# Mutating a Minibinder Against a UspA Domain Protein

The target was a UspA domain-containing protein from an unclassified member of the Nitrospirota. Its binding site spanned a largely nonpolar surface of helix and strand, bordered by loops and charged side chains.

Target sequence: MFRTILVPTDFSSCSRKAYDKAAELAVRFDGKIILMTVVDQRILDSAGRLGLGTKRTVEAAALKETKRLFTRFVKALRDRGRIREEAIVFGAPDAEIAKKAREIRADLIVMGSHGKTGPIDYVLFGSTAEKIVRMTPCPVLTVPL

Starting binder, 63 residues: MSERRREIRAALRELAEALIEITEADGKRLDLTGVRRLFGDIIVVEFRRSTDGEVVYISANLN

The binder's first helix lay across target F2, L25 and F29, while its third strand paired with the target strand running from V140 to T142. Each mutant was compared with the parent sequence, meaning the best design up to that point. All structures and binding effects described here were computed, not measured.

## E14P + I22L

In the E14P + I22L mutant, the binder's predicted hold on the target was far weaker. Binder E14 had rested against target M1, F2 and F29, whereas proline only grazed F29. Leucine at 22 kept target E24 and L25 but lost R28. Proline lacks the amide hydrogen a helix needs, making it the likelier cause, though it was not tested alone.

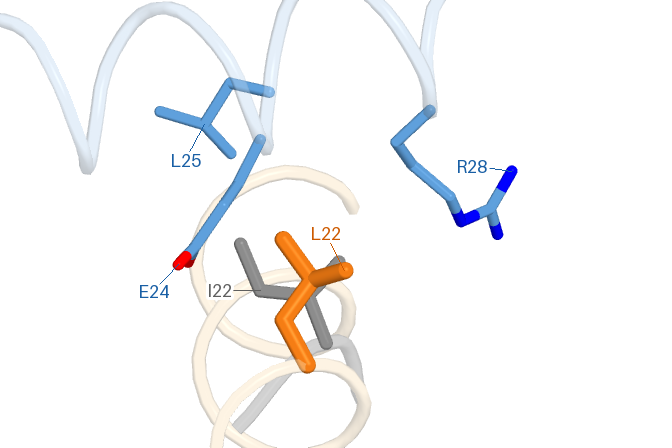
Binder I22L beside target E24, L25 and R28, with the old side chain in gray, the new one in orange and target residues in blue. Only one of the repeated predictions is pictured each time, with dashes for its possible hydrogen bonds; the discussion ignores those that don't recur across predictions.

## R4M + E14F + N61L

The R4M + E14F + N61L change was predicted to hurt binding greatly. Methionine at 4 gave up a faint contact with target P137, and phenylalanine at 14 kept target F2 and F29 but lost M1. Binder N61 had touched target V133 and hydrogen-bonded to the backbone of R134; leucine could only lean against R134. Any of these losses may have contributed.

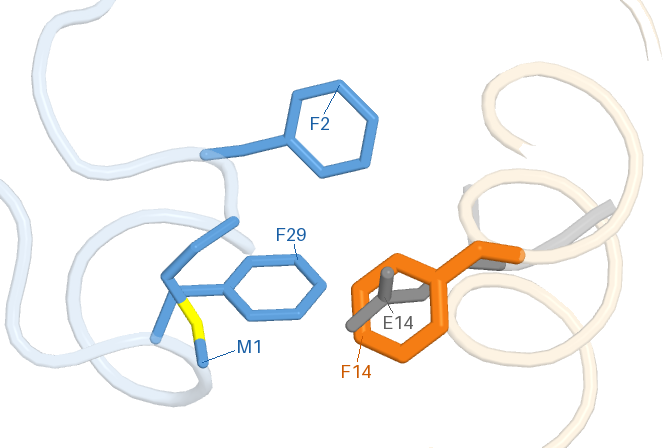
Binder E14F with target M1, F2 and F29.

## I8L

I8L appeared inconsequential for predicted binding. Isoleucine had made no lasting contact with the target. Leucine reached target P139, while binder F39 lost touch with target R134. The modest new contact brought no evident net benefit, and the starting design remained the parent sequence.

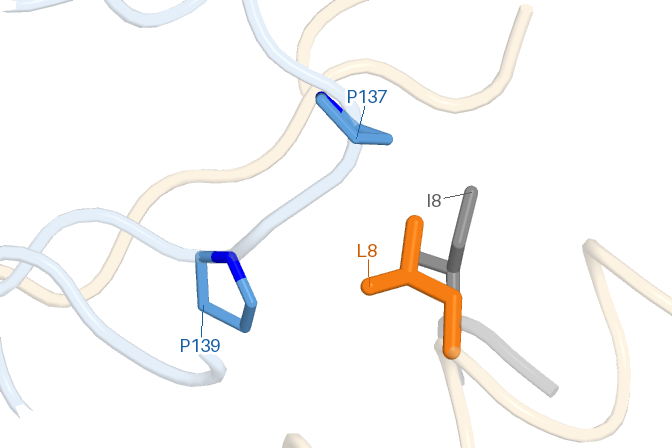
Binder I8L near target P137 and P139.

## A18K

For A18K, the computed verdict was much weaker binding than the parent sequence. Both alanine and lysine lay against target F29, so the contacts did not explain the loss. A long, positively charged side chain may have been a poor fit beside that aromatic ring and the like charge of target R28.

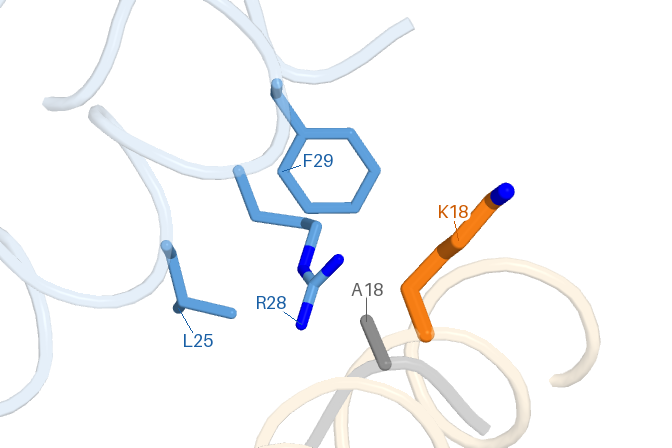
Binder A18K with target L25, R28 and F29.

## R4I + A60E

With R4I + A60E, the modelled grip on the target was far weaker. Isoleucine at 4 had no stable partner. Binder A60 had sat against target P139, but glutamate merely brushed V133, P137 and P139, and binder V56 lost target L141. A carboxylate among these nonpolar residues was plausibly costly, although R4I could have shared the blame.

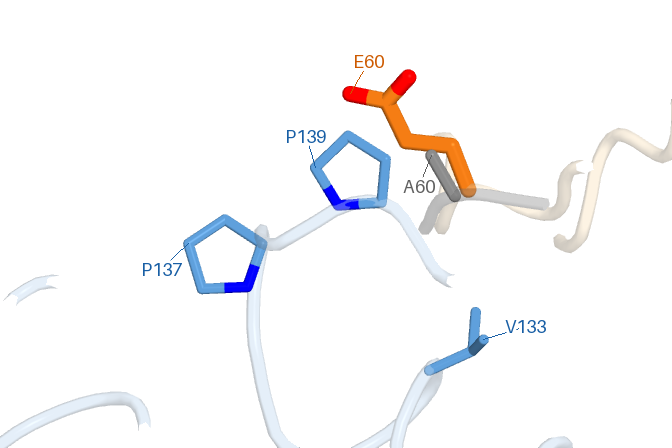
Binder A60E with target V133, P137 and P139.

## I22L + E46Q + I58V

The I22L + E46Q + I58V change hurt predicted binding. Leucine at 22 preserved the contacts with target E24, L25 and R28, and glutamine at 46 gained target I120. Shortening binder I58 to valine, however, reduced its packing against target L141 to a light touch. That loosening offered one possible explanation.

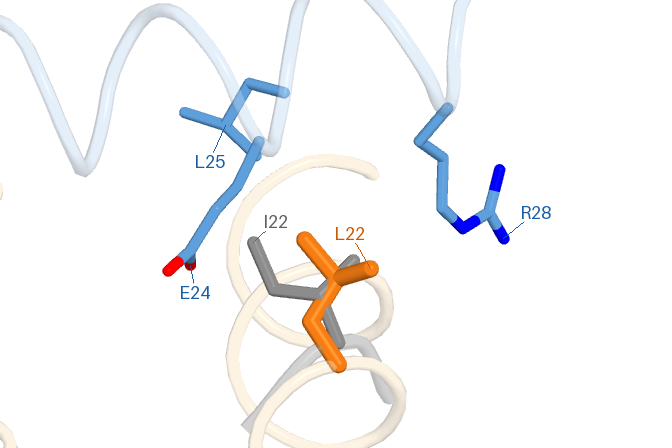
Binder I22L with target E24, L25 and R28.

## I8M

I8M appeared beneficial to binding in the prediction. Where isoleucine had found no steady partner, methionine lay along target P137, C138 and P139, and binder A11 also gained P139. The longer, unbranched side chain probably followed this loop more closely than leucine had. This mutant became the parent sequence.

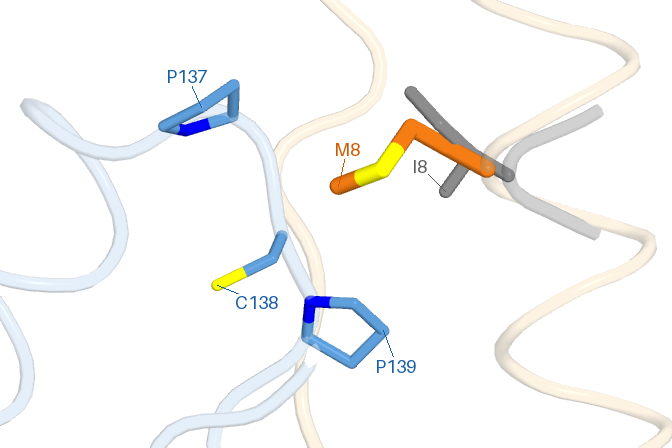
Binder I8M with target P137, C138 and P139.

## V55I

Binding of V55I was computed to be about equal to that of the parent sequence. Valine and isoleucine both just skimmed target P144, so the extra carbon apparently found little to cover. The salt bridge from binder E54 to target K21 disappeared without an evident penalty. The mutation was not kept.

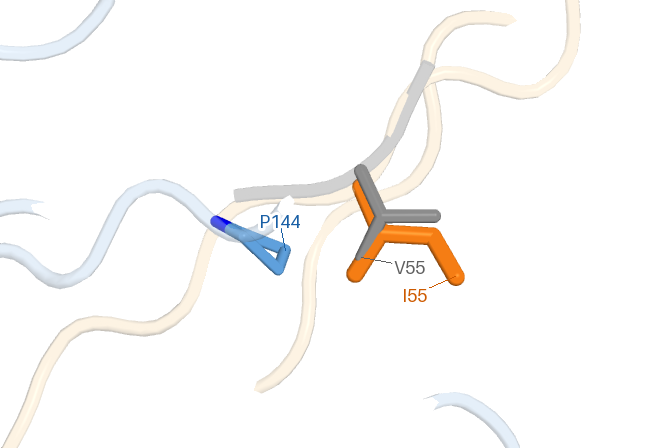
Binder V55I beside target P144.

## A11Q

In the A11Q mutant, the binder's hold was predicted to be weaker. Alanine had fitted against target F2 and P139, while glutamine touched M1 instead, and binder M8 lost target P137. The larger, polar side chain probably did not fit the nonpolar space that a methyl group had occupied.

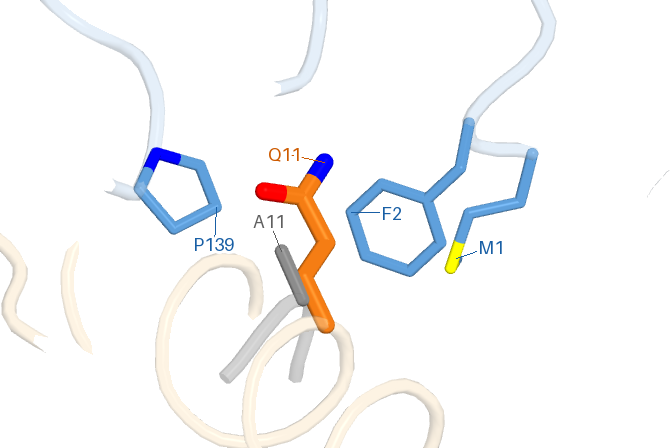
Binder A11Q with target M1, F2 and P139.

## I22F + S59H

The I22F + S59H change was expected to hurt binding severely. Phenylalanine at 22 retained target E24 but lost L25 and R28. Histidine at 59 kept the backbone pairing with target V140, exchanged serine's additional hydrogen bond to V140 for one to T142, and touched A129 in place of V133. Binder M8 and A11 both lost contacts with the target's P137–P139 loop, suggesting that one or both rings disturbed the wider fit.

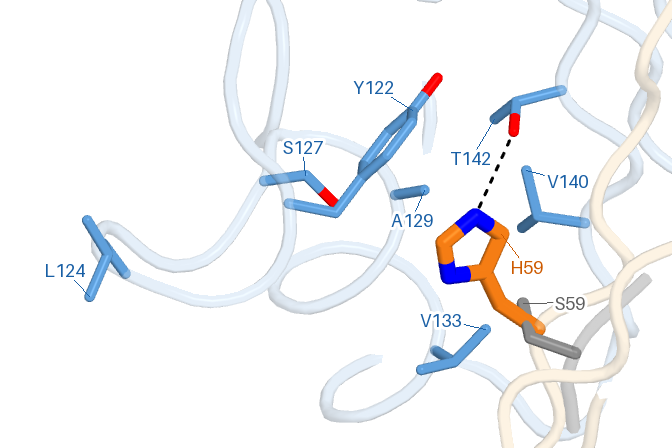
Binder S59H with target Y122, L124, S127, A129, V133, V140 and T142.

## M8Y + L38K

M8Y + L38K appeared highly detrimental to modelled binding. Tyrosine at 8 kept target P139 and hydrogen-bonded to the backbone of P137, but lost C138. Lysine at 38 left target D121 for F125 and E130, bonding to the F125 backbone. Meanwhile, binder A11 lost target P139 and binder I58 lost L141. The new hydrogen bonds may not have repaid the lost nonpolar packing.

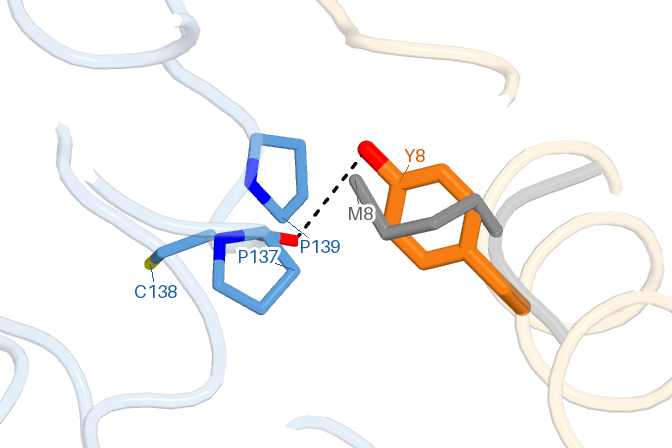
Binder M8Y with target P137, C138 and P139.

## L15E + L19H + E21Q

The prediction placed L15E + L19H + E21Q far below the parent sequence, and no reliable binding arrangement emerged. Binder L15 had nestled among target F2, L25 and L108, binder L19 had covered target L141, and binder E21 had formed a salt bridge with target R28. Putting charged or polar groups in place of the leucines while neutralizing the glutamate probably undermined the helix's whole binding face.

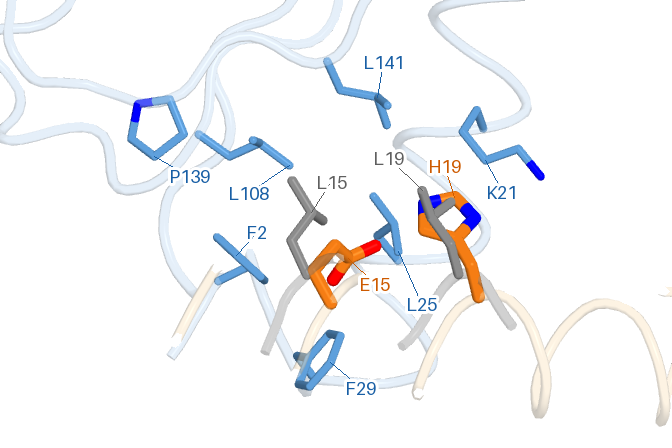
Binder L15E and L19H with target F2, K21, L25, F29, L108, P139 and L141.

## A11L + A18F + E46K

In the A11L + A18F + E46K mutant, the computed hold was far weaker. Leucine at 11, like glutamine earlier, traded target F2 and P139 for M1. Phenylalanine at 18 added target L25 and R28 to its F29 contact, but binder I22 lost L25. Lysine at 46 kept target I120 and bonded to the G118 backbone. Crowding at the former alanines was a plausible, unisolated cause.

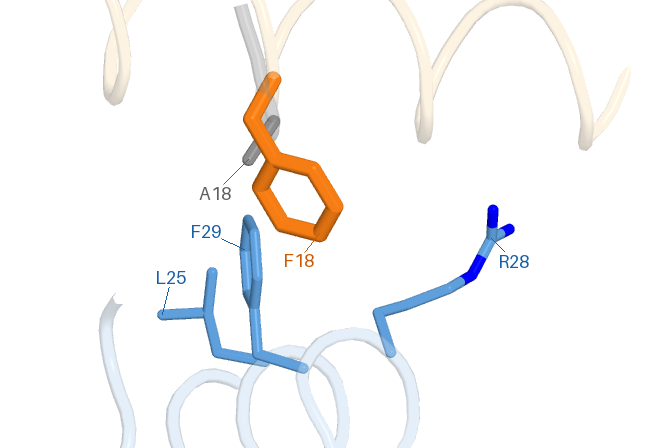
Binder A18F with target L25, R28 and F29.

## F39P + E46R

The F39P + E46R change helped predicted binding. Binder F39 had lain against target F125, E130 and R134; proline instead made a backbone hydrogen bond to R134. Position 46 gave up target I120 for a glancing contact with D121. Binder L19, L38 and V44 gained target L25, E130 and F125, respectively. Proline may have stiffened the binder's loop in a useful shape, but neither mutation was tested alone. Both entered the parent sequence.

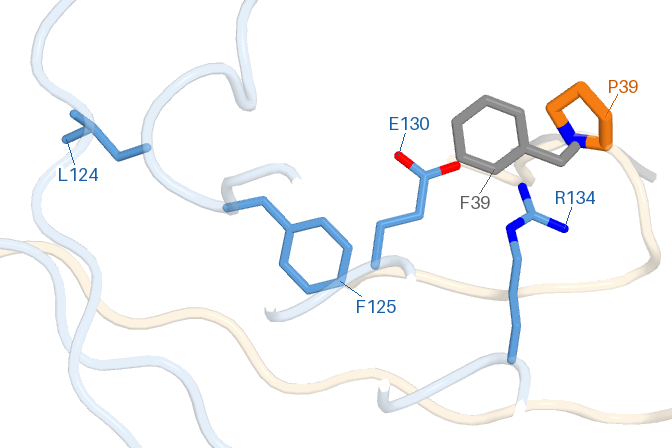
Binder F39P with target L124, F125, E130 and R134.

## I22M + V56Y + S59V

I22M + V56Y + S59V appeared beneficial to computed binding. Methionine at 22 kept target E24 and L25 while releasing R28. Tyrosine at 56 extended valine's contact with target L141 to K21, V143 and P144. Valine at 59 gave up serine's side-chain hydrogen bond and its contact with target F125, but retained the backbone pairing with V140 and met A129 and V133. Broader nonpolar coverage by strand-favoring residues may have explained the gain. All three mutations were carried forward.

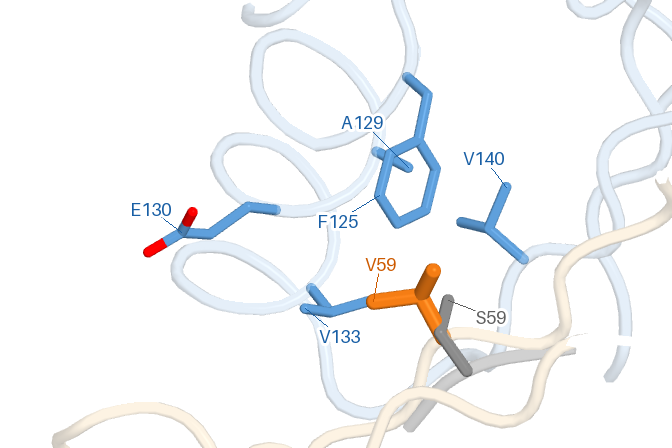
Binder S59V with target F125, A129, E130, V133 and V140.

## L15A + A18G + V55I

For L15A + A18G + V55I, the prediction was weaker binding than the parent sequence. Alanine at 15 kept target F2 but no longer reached L25 or L108. Glycine at 18 made only faint contacts where alanine had met target R28 and F29, and position 55 remained peripheral. The binder also shifted on the target. Since V55I had been neutral earlier, the two shortened helix residues were the likelier cause, and glycine may also have loosened the helix.

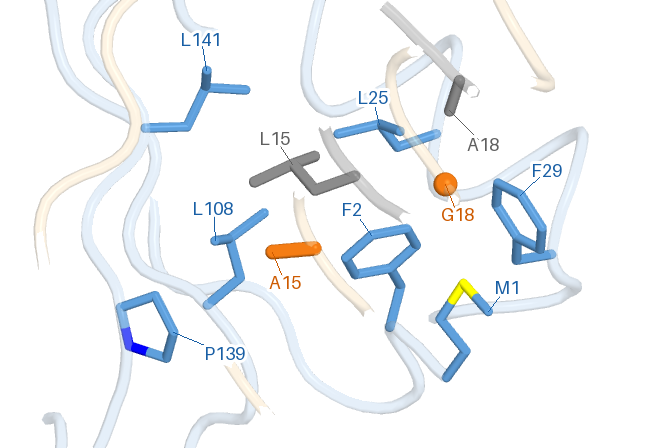
Binder L15A and A18G with target M1, F2, L25, F29, L108, P139 and L141.

## What the target asked of a binder

The best design carried I8M + I22M + F39P + E46R + V56Y + S59V. It was predicted to bind far better than the starting design, and its interface was modelled with confidence.

Final sequence: MSERRREMRAALRELAEALIEMTEADGKRLDLTGVRRLPGDIIVVRFRRSTDGEVYYIVANLN

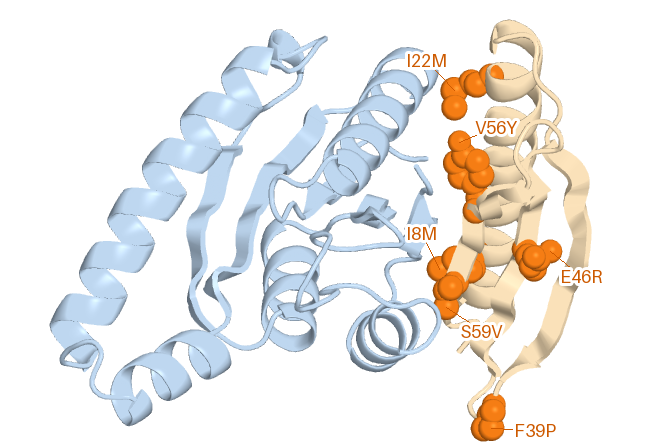
The final complex, with the target in pale blue, the binder in pale orange and side chains that differ from the start as orange spheres.

On the binder's helix, the predictions favored nonpolar side chains of closely matched size. Methionine at 8 suited the target loop around P139, and alanines at 11 and 18 suited target F2 and F29. Binder L15 covered target F2, L25 and L108, while binder L19 covered L141. At the polar border, the best design kept the salt bridge from binder E21 to target R28, with binder M22 against target E24 and L25.

Along the binder's third strand, the favored design paired the backbones of Y57 and V59 with target T142 and V140. It placed a broad aromatic ring at 56 over target L141, V143 and P144, a compact nonpolar side chain at 59 against A129 and V133, alanine at 60 against P139, and a hydrogen-bonding asparagine at 61. Binder P39 and I42 met target R134. Support for positions 22, 39, 46, 56 and 59 came only from combined mutations.

The clearest predicted liabilities were glutamine at binder position 11 and lysine at 18. Combined mutants also argued against proline within the helix, polar or shortened replacements for its central leucines, bulk at either alanine, and charge at 60. Throughout, the predictions favored close-fitting nonpolar contact, and extra hydrogen bonds were no guarantee of improvement.